Changing a minibinder against a ProQ/FINO family protein

The target is a ProQ/FINO family protein from Enterobacteriaceae.

Target sequence: KPKPLKVGITDDLIQDIAIRELAFGAGALRAAVASYVQSPRYYRALMAGGARYDLKEQPCGDVTPQEQKEAETRLMVLNDRRKARKPR

Starting 67-residue binder: MSKSILALILSAIAEVLKEDGDNDDMVDVFAKTYSESNGKDVKGMSKKDIKKMMLEMAKEMKEALEQ

Backbone model:
Amino acid sequence: KPKPLKVGITDDLIQDIAIRELAFGAGALRAAVASYVQSPRYYRALMAGGARYDLKEQPCGDVTPQEQKEAETRLMVLNDRRKARKPR
Amino acid sequence: MSKSILALILSAIAEVLKEDGDNDDMVDVFAKTYSESNGKDVKGMSKKDIKKMMLEMAKEMKEALEQ
């Protein structure tokens, strides 16, 4: 189950892979993180609230009430788009 | 050994794409961000081809993390 992540964690991850000398494309990494944090599963995790976690899996902040409301709005948009694609 | 947040993200992406469900939103976000980051245009690729690219990239990145 997804957990809320640090805002801006992508830049931390890019720096981490560069330090480790891993042969990742930064663009591919950015795209992977973006698709994950903009998924329905992730929005549901934000709506549940709680702590945000950094790349070391340590608590580093909280999901604010404003962030929870924004996640709900974004999830509603995705659900409406899915309804438009499904018969019912 | 695989407590990496990156490994978690890659596994979650692969899981969603392998499920027989609606993952168009995830694919759209990936394609848009990838084009913006690389300056490469994936505009001519079908969603099926983009999904294949995402799975291959997730697999390659996970293997690199486990070296």

All structures and binding effects here are computed, not measured.

What do F30R, M54L and M61L do to complex formation? Binder F30 in helix 2 rests on target A31 and A32, while in helix 3 M54 grazes target S35 and M61 meets target F24 and A28. Complex formation is predicted to be strongly disfavoured. No reliable pose emerges; a charge facing the alanines may be costly, though no change is tested alone.

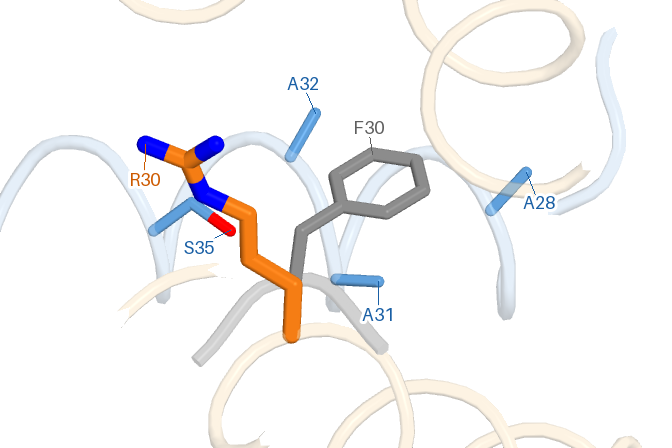
F30R beside target A31 and A32, with the old side chain gray, the new one orange and target residues blue. The close-ups each come from a single predicted structure, whose polar contacts are dashed; the discussion ignores those that don't recur across predictions.

Are V16D and D25F deleterious to binding? Binder V16 in helix 1 brushes target R41; D25 in helix 2 touches target L78 and pairs with R81 and R85. No, they are predicted to be roughly neutral, and the starting design stays. F25 trades its salt bridges for contact with target Q38, while D16 gains one to target R41, perhaps compensating.

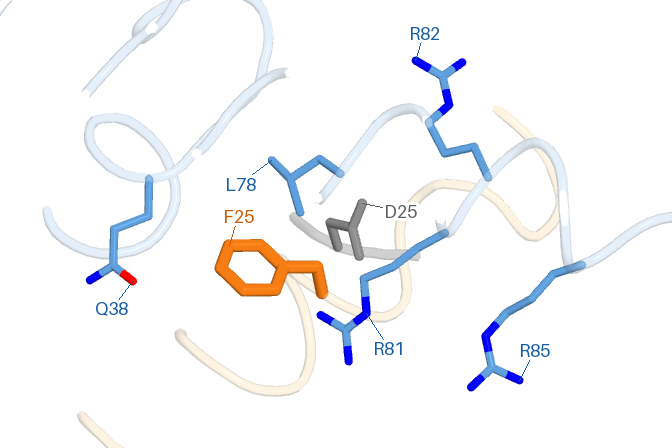
D25F with target Q38, L78, R81 and R85.

How do K3S and F30Y change affinity? Binder K3, early in helix 1, grazes target E57, and F30 covers target A31 and A32. They are predicted to raise it, and this mutant becomes the current lead. S3 lies near target D16 and R20, Y30 keeps both alanines, and binder M57 reaches target A32. A ring seems to suit this flat patch, but either change could be responsible.

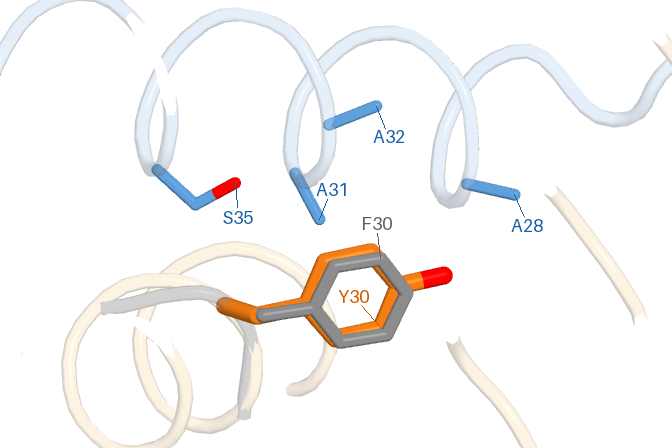
F30Y with target A31, A32 and S35.

Would L8S, V16I and E19Q be worth keeping? In helix 1, binder L8 touches target Y36 and V16 touches target R41, with which loop residue E19 forms a salt bridge. Yes, predicted binding improves, and all three join the current lead. S8 and Q19 lose steady contact, I16 stays against R41, and binder I13 gains Y36. The contacts do not readily explain the improvement.

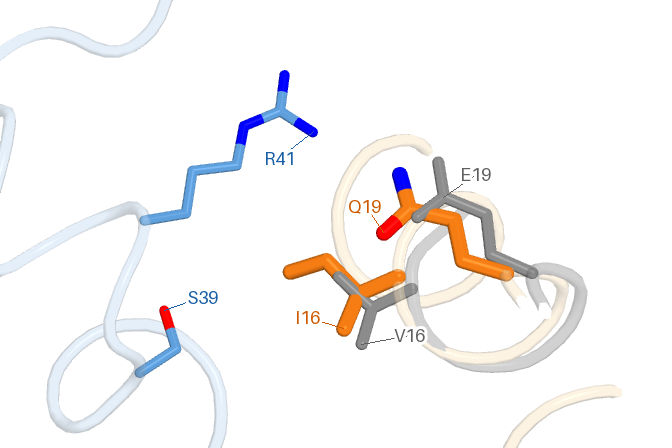
V16I and E19Q with target S39 and R41.

Could you tell me whether D22W and D25Y improve affinity? Binder loop residue D22 touches target R82 and pairs with R85, while D25 pairs with target R81 and R85. No, predicted affinity drops sharply. Both rings reach target L78, and W22 also meets target P40 and N79, but their positions lose all salt bridges. Stripping both acids from this arginine-rich patch probably costs more than the rings return.

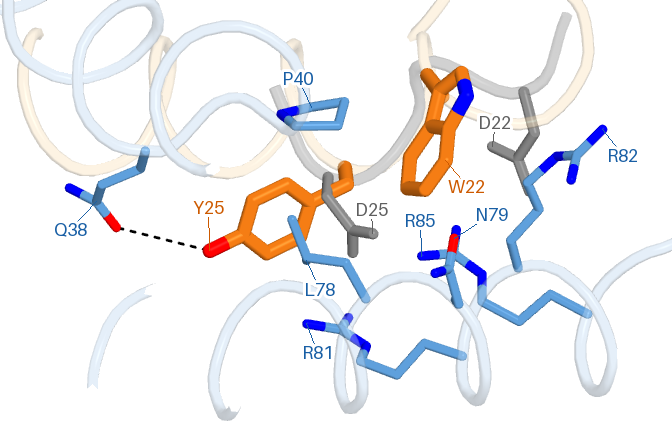
D22W and D25Y with target P40, L78, R81, R82 and R85.

What happens to complex formation with I16V, V29I and T33E? Binder I16 touches target R41; in helix 2, V29 meets target A34, S35 and Q38, and T33 meets target R30, A31 and A34. It is predicted to be essentially unaffected, so the current lead stands. I29 keeps the same partners, whereas V16 loses R41 and E33 loses R30, suggesting that those contacts matter little.

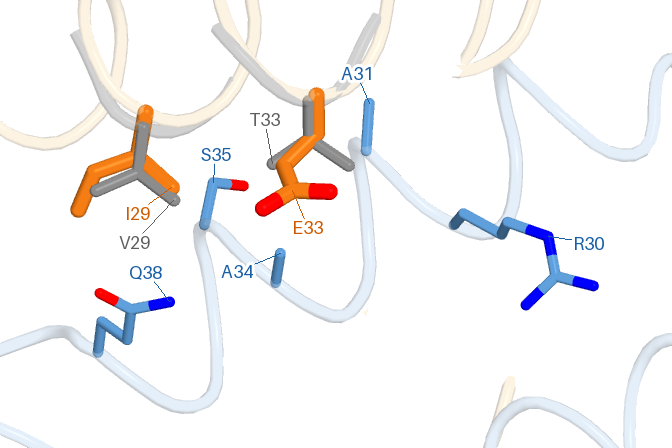
V29I and T33E with target R30, A31, A34, S35 and Q38.

Are L6M, T33V and Y34H deleterious? Binder L6 in helix 1 touches target L13 and L29; in helix 2, T33 touches target R30, A31 and A34, and Y34 target A28 and A31. Yes, they are predicted to be deleterious. All three keep their partners and M6 adds target V33, although binder L65 leaves target F24. These small differences offer no clear explanation.

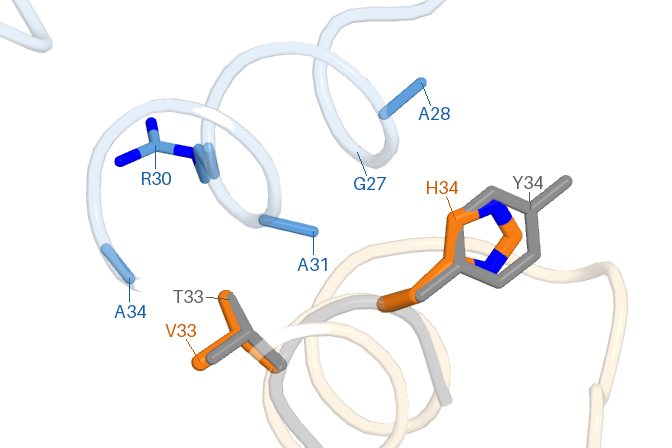
T33V and Y34H with target A28, R30, A31 and A34.

How do L6E, A64L and L65F change affinity? Binder L6 lies against target L13 and L29, while A64 and L65, ending helix 3, touch target F24. They are predicted to lower it greatly. E6 brings a negative charge among nonpolar residues and close to target D16, a likely penalty. L64 and F65 leave F24 for target L22 and I17, respectively.

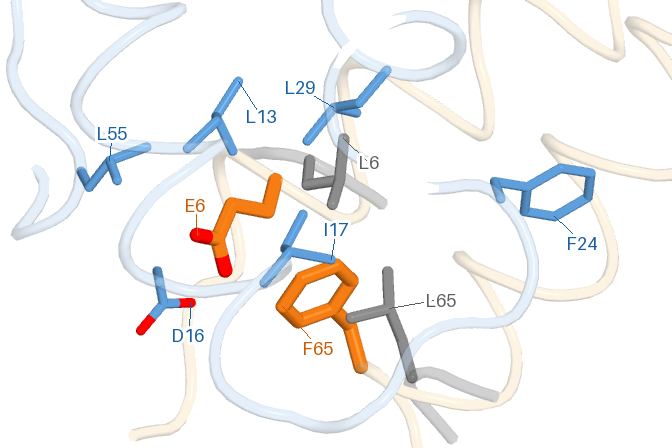
L6E and L65F with target L13, D16, I17 and F24.

Would I13F and L65W be worth adopting? Binder I13 in helix 1 touches target A32 and Y36, and L65 touches target F24. No, predicted binding declines steeply. F13 loses Y36, while W65 abandons F24 for target D16, I17, R20 and L22, and binder L6 loses target L29. The bulky rings may disturb the fit despite their new contacts.

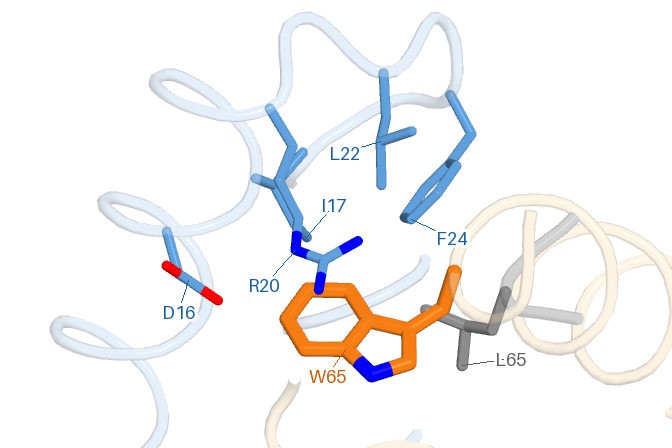
L65W with target D16, I17, R20, L22 and F24.

Do I5L and D24P improve affinity? Binder I5 in helix 1 touches target L5, L55 and E57, and D24, early in helix 2, pairs with target R85. No, predicted affinity falls a long way. The leucine exchanges E57 for target I9, and both P24 and binder D22 lack their former salt bridges to R85. Altered side-chain shape or proline's rigid backbone could be responsible.

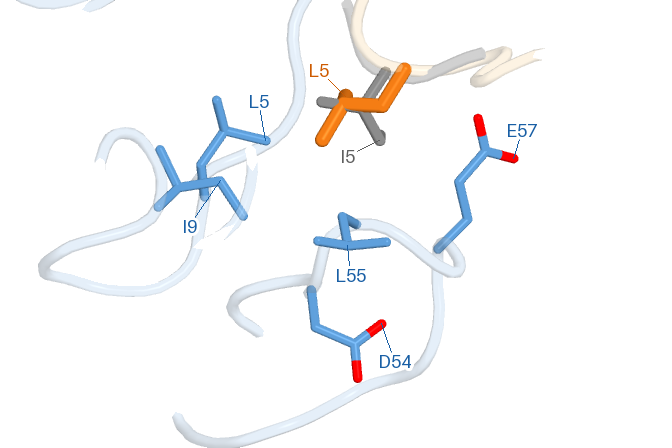
I5L with target L5, I9, L55 and E57.

What do D25E, Y30F and M54L do to complex formation? Binder D25 pairs with target R81 and R85, Y30 touches target A31, A32 and S35, and M54 grazes S35. It is predicted to be disfavoured. E25 loses R85, F30 loses S35, and L54 meets A32 as binder M57 leaves it. The longer acid or missing hydroxyl may fit less well.

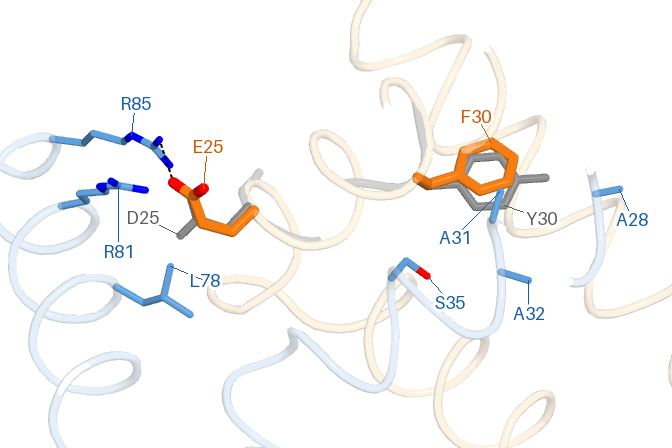
Y30F and D25E with target A31, A32, S35, R81 and R85.

Are I5K, D25Y and M57V deleterious? Binder I5 touches target L5, L55 and E57, D25 pairs with target R81 and R85, and M57 in helix 3 touches target A32. Yes, severely, in the prediction. K5 keeps its neighbours but places a charge beside leucines, Y25 forfeits the salt bridges, and the shorter V57 only brushes target A28. Each could contribute.

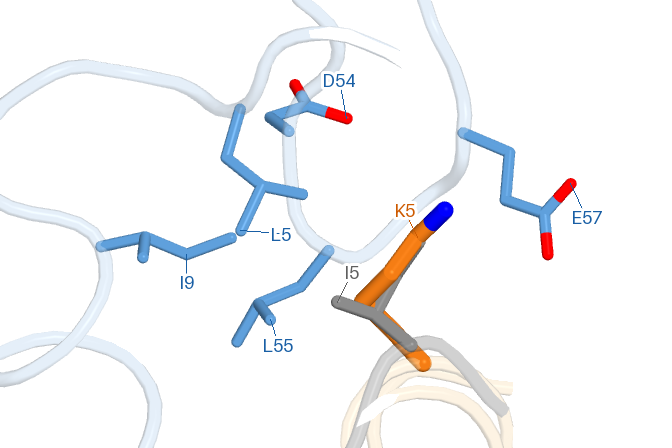
I5K with target L5, L55 and E57.

How do M1S, L6W and D24Q change affinity? Binder M1, at the N-terminus, has no steady partner, L6 touches target L13 and L29, and D24 pairs with target R85. They are predicted to raise it, and this mutant becomes the current lead. W6 adds target I17 and V33, plausibly filling the hydrophobic patch better. The S1 backbone hydrogen-bonds to target E57, and binder S2 bonds to target D16 and the L55 backbone. Q24 touches R85 without a salt bridge, so that charge appears dispensable. No change can take sole credit.

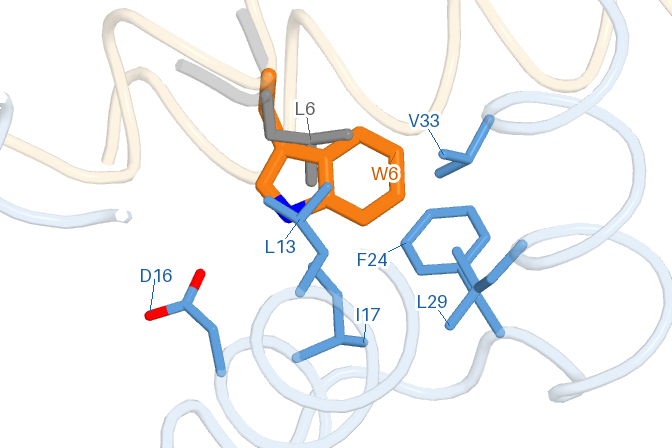
L6W with target L13, I17, L29 and V33.

Would I9L, I13L and D22S be worth keeping? In helix 1, binder I9 touches target Y36 and I13 target A32; loop residue D22 pairs with target R85. No, predicted binding declines markedly. L9 adds target V33 as binder W6 loses it, L13 loses steady contact, and S22 trades the salt bridge for a backbone hydrogen bond to target R82. Isoleucine's branching may matter, as may the lost charge.

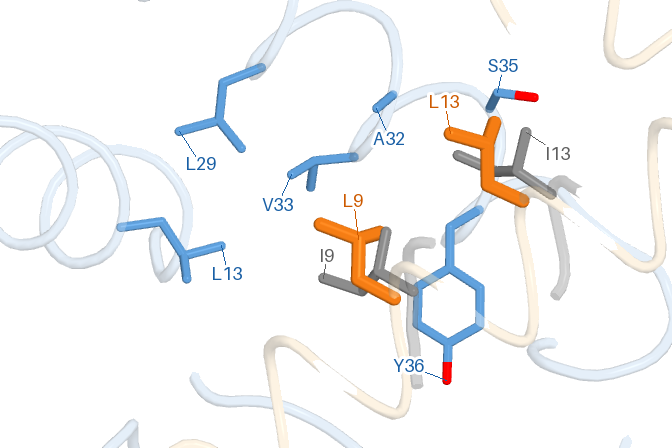
I9L and I13L with target A32, V33 and Y36.

Could you tell me whether I16Q, M26K and M61A improve affinity? Binder I16 grazes target R41, M26 in helix 2 touches target S35, and M61 nestles among target I17, F24 and L29. No, predicted affinity drops sharply. Q16 hydrogen-bonds to R41, but K26 and A61 make only glancing contacts, the pose shifts, and several N-terminal hydrogen bonds vanish. Alanine probably leaves methionine's hydrophobic site underfilled.

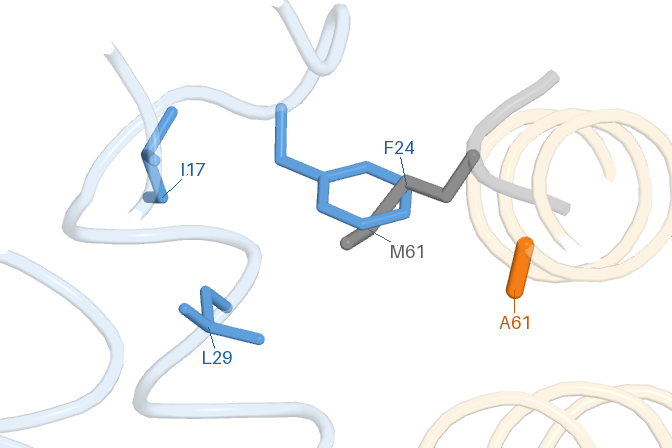
M61A with target I17, F24 and L29.

What happens to complex formation with S3L, A64F and L65V? Binder S3 hydrogen-bonds to target R20, A64 touches target L22 and F24, and L65 touches R20. It is predicted to be heavily disfavoured. L3 loses the hydrogen bond, F64 swaps F24 for R20, and V65 has no steady partner. As with leucine earlier, a larger residue at 64 may not fit beside F24.

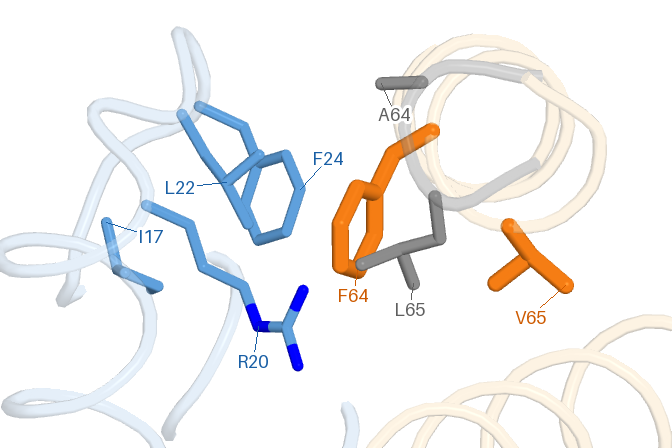
A64F and L65V with target R20, L22 and F24.

Are I5F, A12S and M61E deleterious? Binder I5 touches target L5, L13 and E57, A12 in helix 1 faces target Y36, and M61 meets target I17, F24 and L29. Yes, they are predicted to be highly deleterious. S12 keeps Y36, but F5 leaves E57, and E61 gives up I17 and L29, hydrogen-bonding to the target backbone at A23 and F24. Charge probably suits this site poorly, and the ring may dislodge the binder's N-terminus, which loses hydrogen bonds.

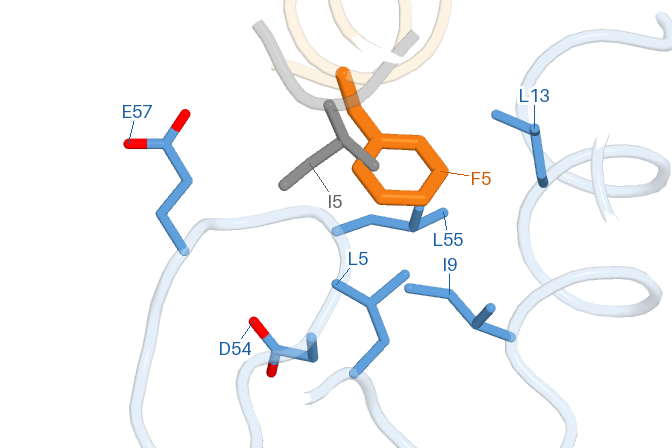
I5F with target L5, I9, L13 and L55.

How do S1R, V29P and Y34H change affinity? Binder S1 bonds through its backbone to target E57, V29 touches target A34, S35 and Q38, and Y34 touches target G27 and A28. They are predicted to lower it greatly. All three positions lose steady contact and the pose shifts, plausibly because proline distorts helix 2.

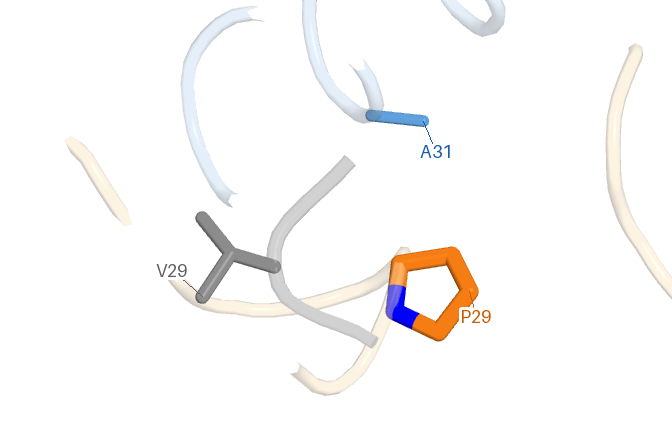
V29P near target A31, with the old binder laid onto the new pose.

Would I9S, V29Y and Y30I be worth adopting? Binder I9 touches target Y36, V29 meets target A34, S35 and Q38, and Y30 covers target A31 and A32. No, predicted binding declines drastically. No dependable pose is found, so reasons are tentative: serine removes nonpolar surface, tyrosine may crowd position 29, and position 30 loses its ring.

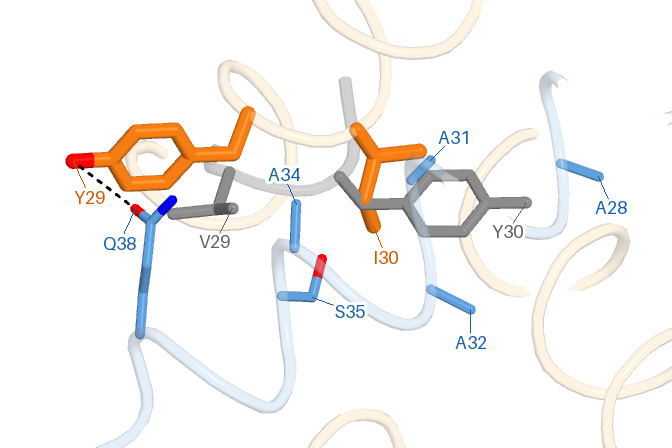
V29Y and Y30I with target A31, A32, A34, S35 and Q38.

The best design carries M1S, K3S, L6W, L8S, V16I, E19Q, D24Q and F30Y. It has a confidently modelled interface and is predicted to bind far better than the start.

Final sequence: SSSSIWASILSAIAEILKQDGDNQDMVDVYAKTYSESNGKDVKGMSKKDIKKMMLEMAKEMKEALEQ

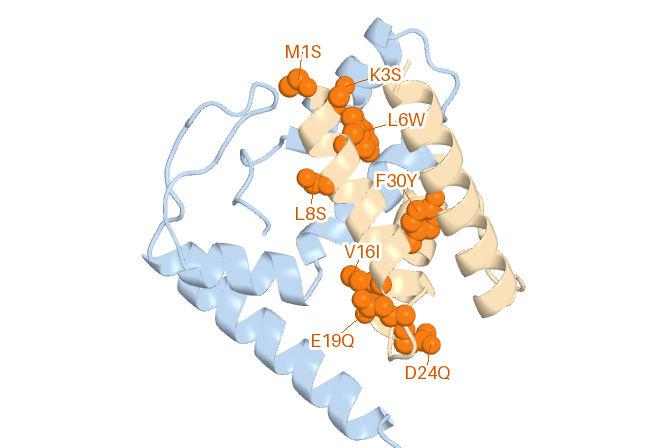
The final complex, with the target pale blue, the binder pale orange and side chains that differ from the start as orange spheres.

Because changes come in groups, preferences at single positions remain inferences. The predictions favour a hydrophobic centre, with binder W6 and M61 against target I17 and L29, isoleucines at binder positions 5, 9 and 13, and a small A64 beside target F24. Along the target's alanine-rich helix, they favour valine or isoleucine at binder position 29, tyrosines at 30 and 34, and methionine at 57. At the edges, they favour N-terminal serines hydrogen-bonding to target D16, R20, L55 and E57, and binder D22 and D25 facing target R81 and R85, although one neutral mutant does without D25. The salt bridges from binder positions 19 and 24 appear expendable.

The predictions argue against charges at binder positions 5, 6, 30 and 61, prolines in helix 2, shrinking M61, and added bulk at 13, 64 or 65.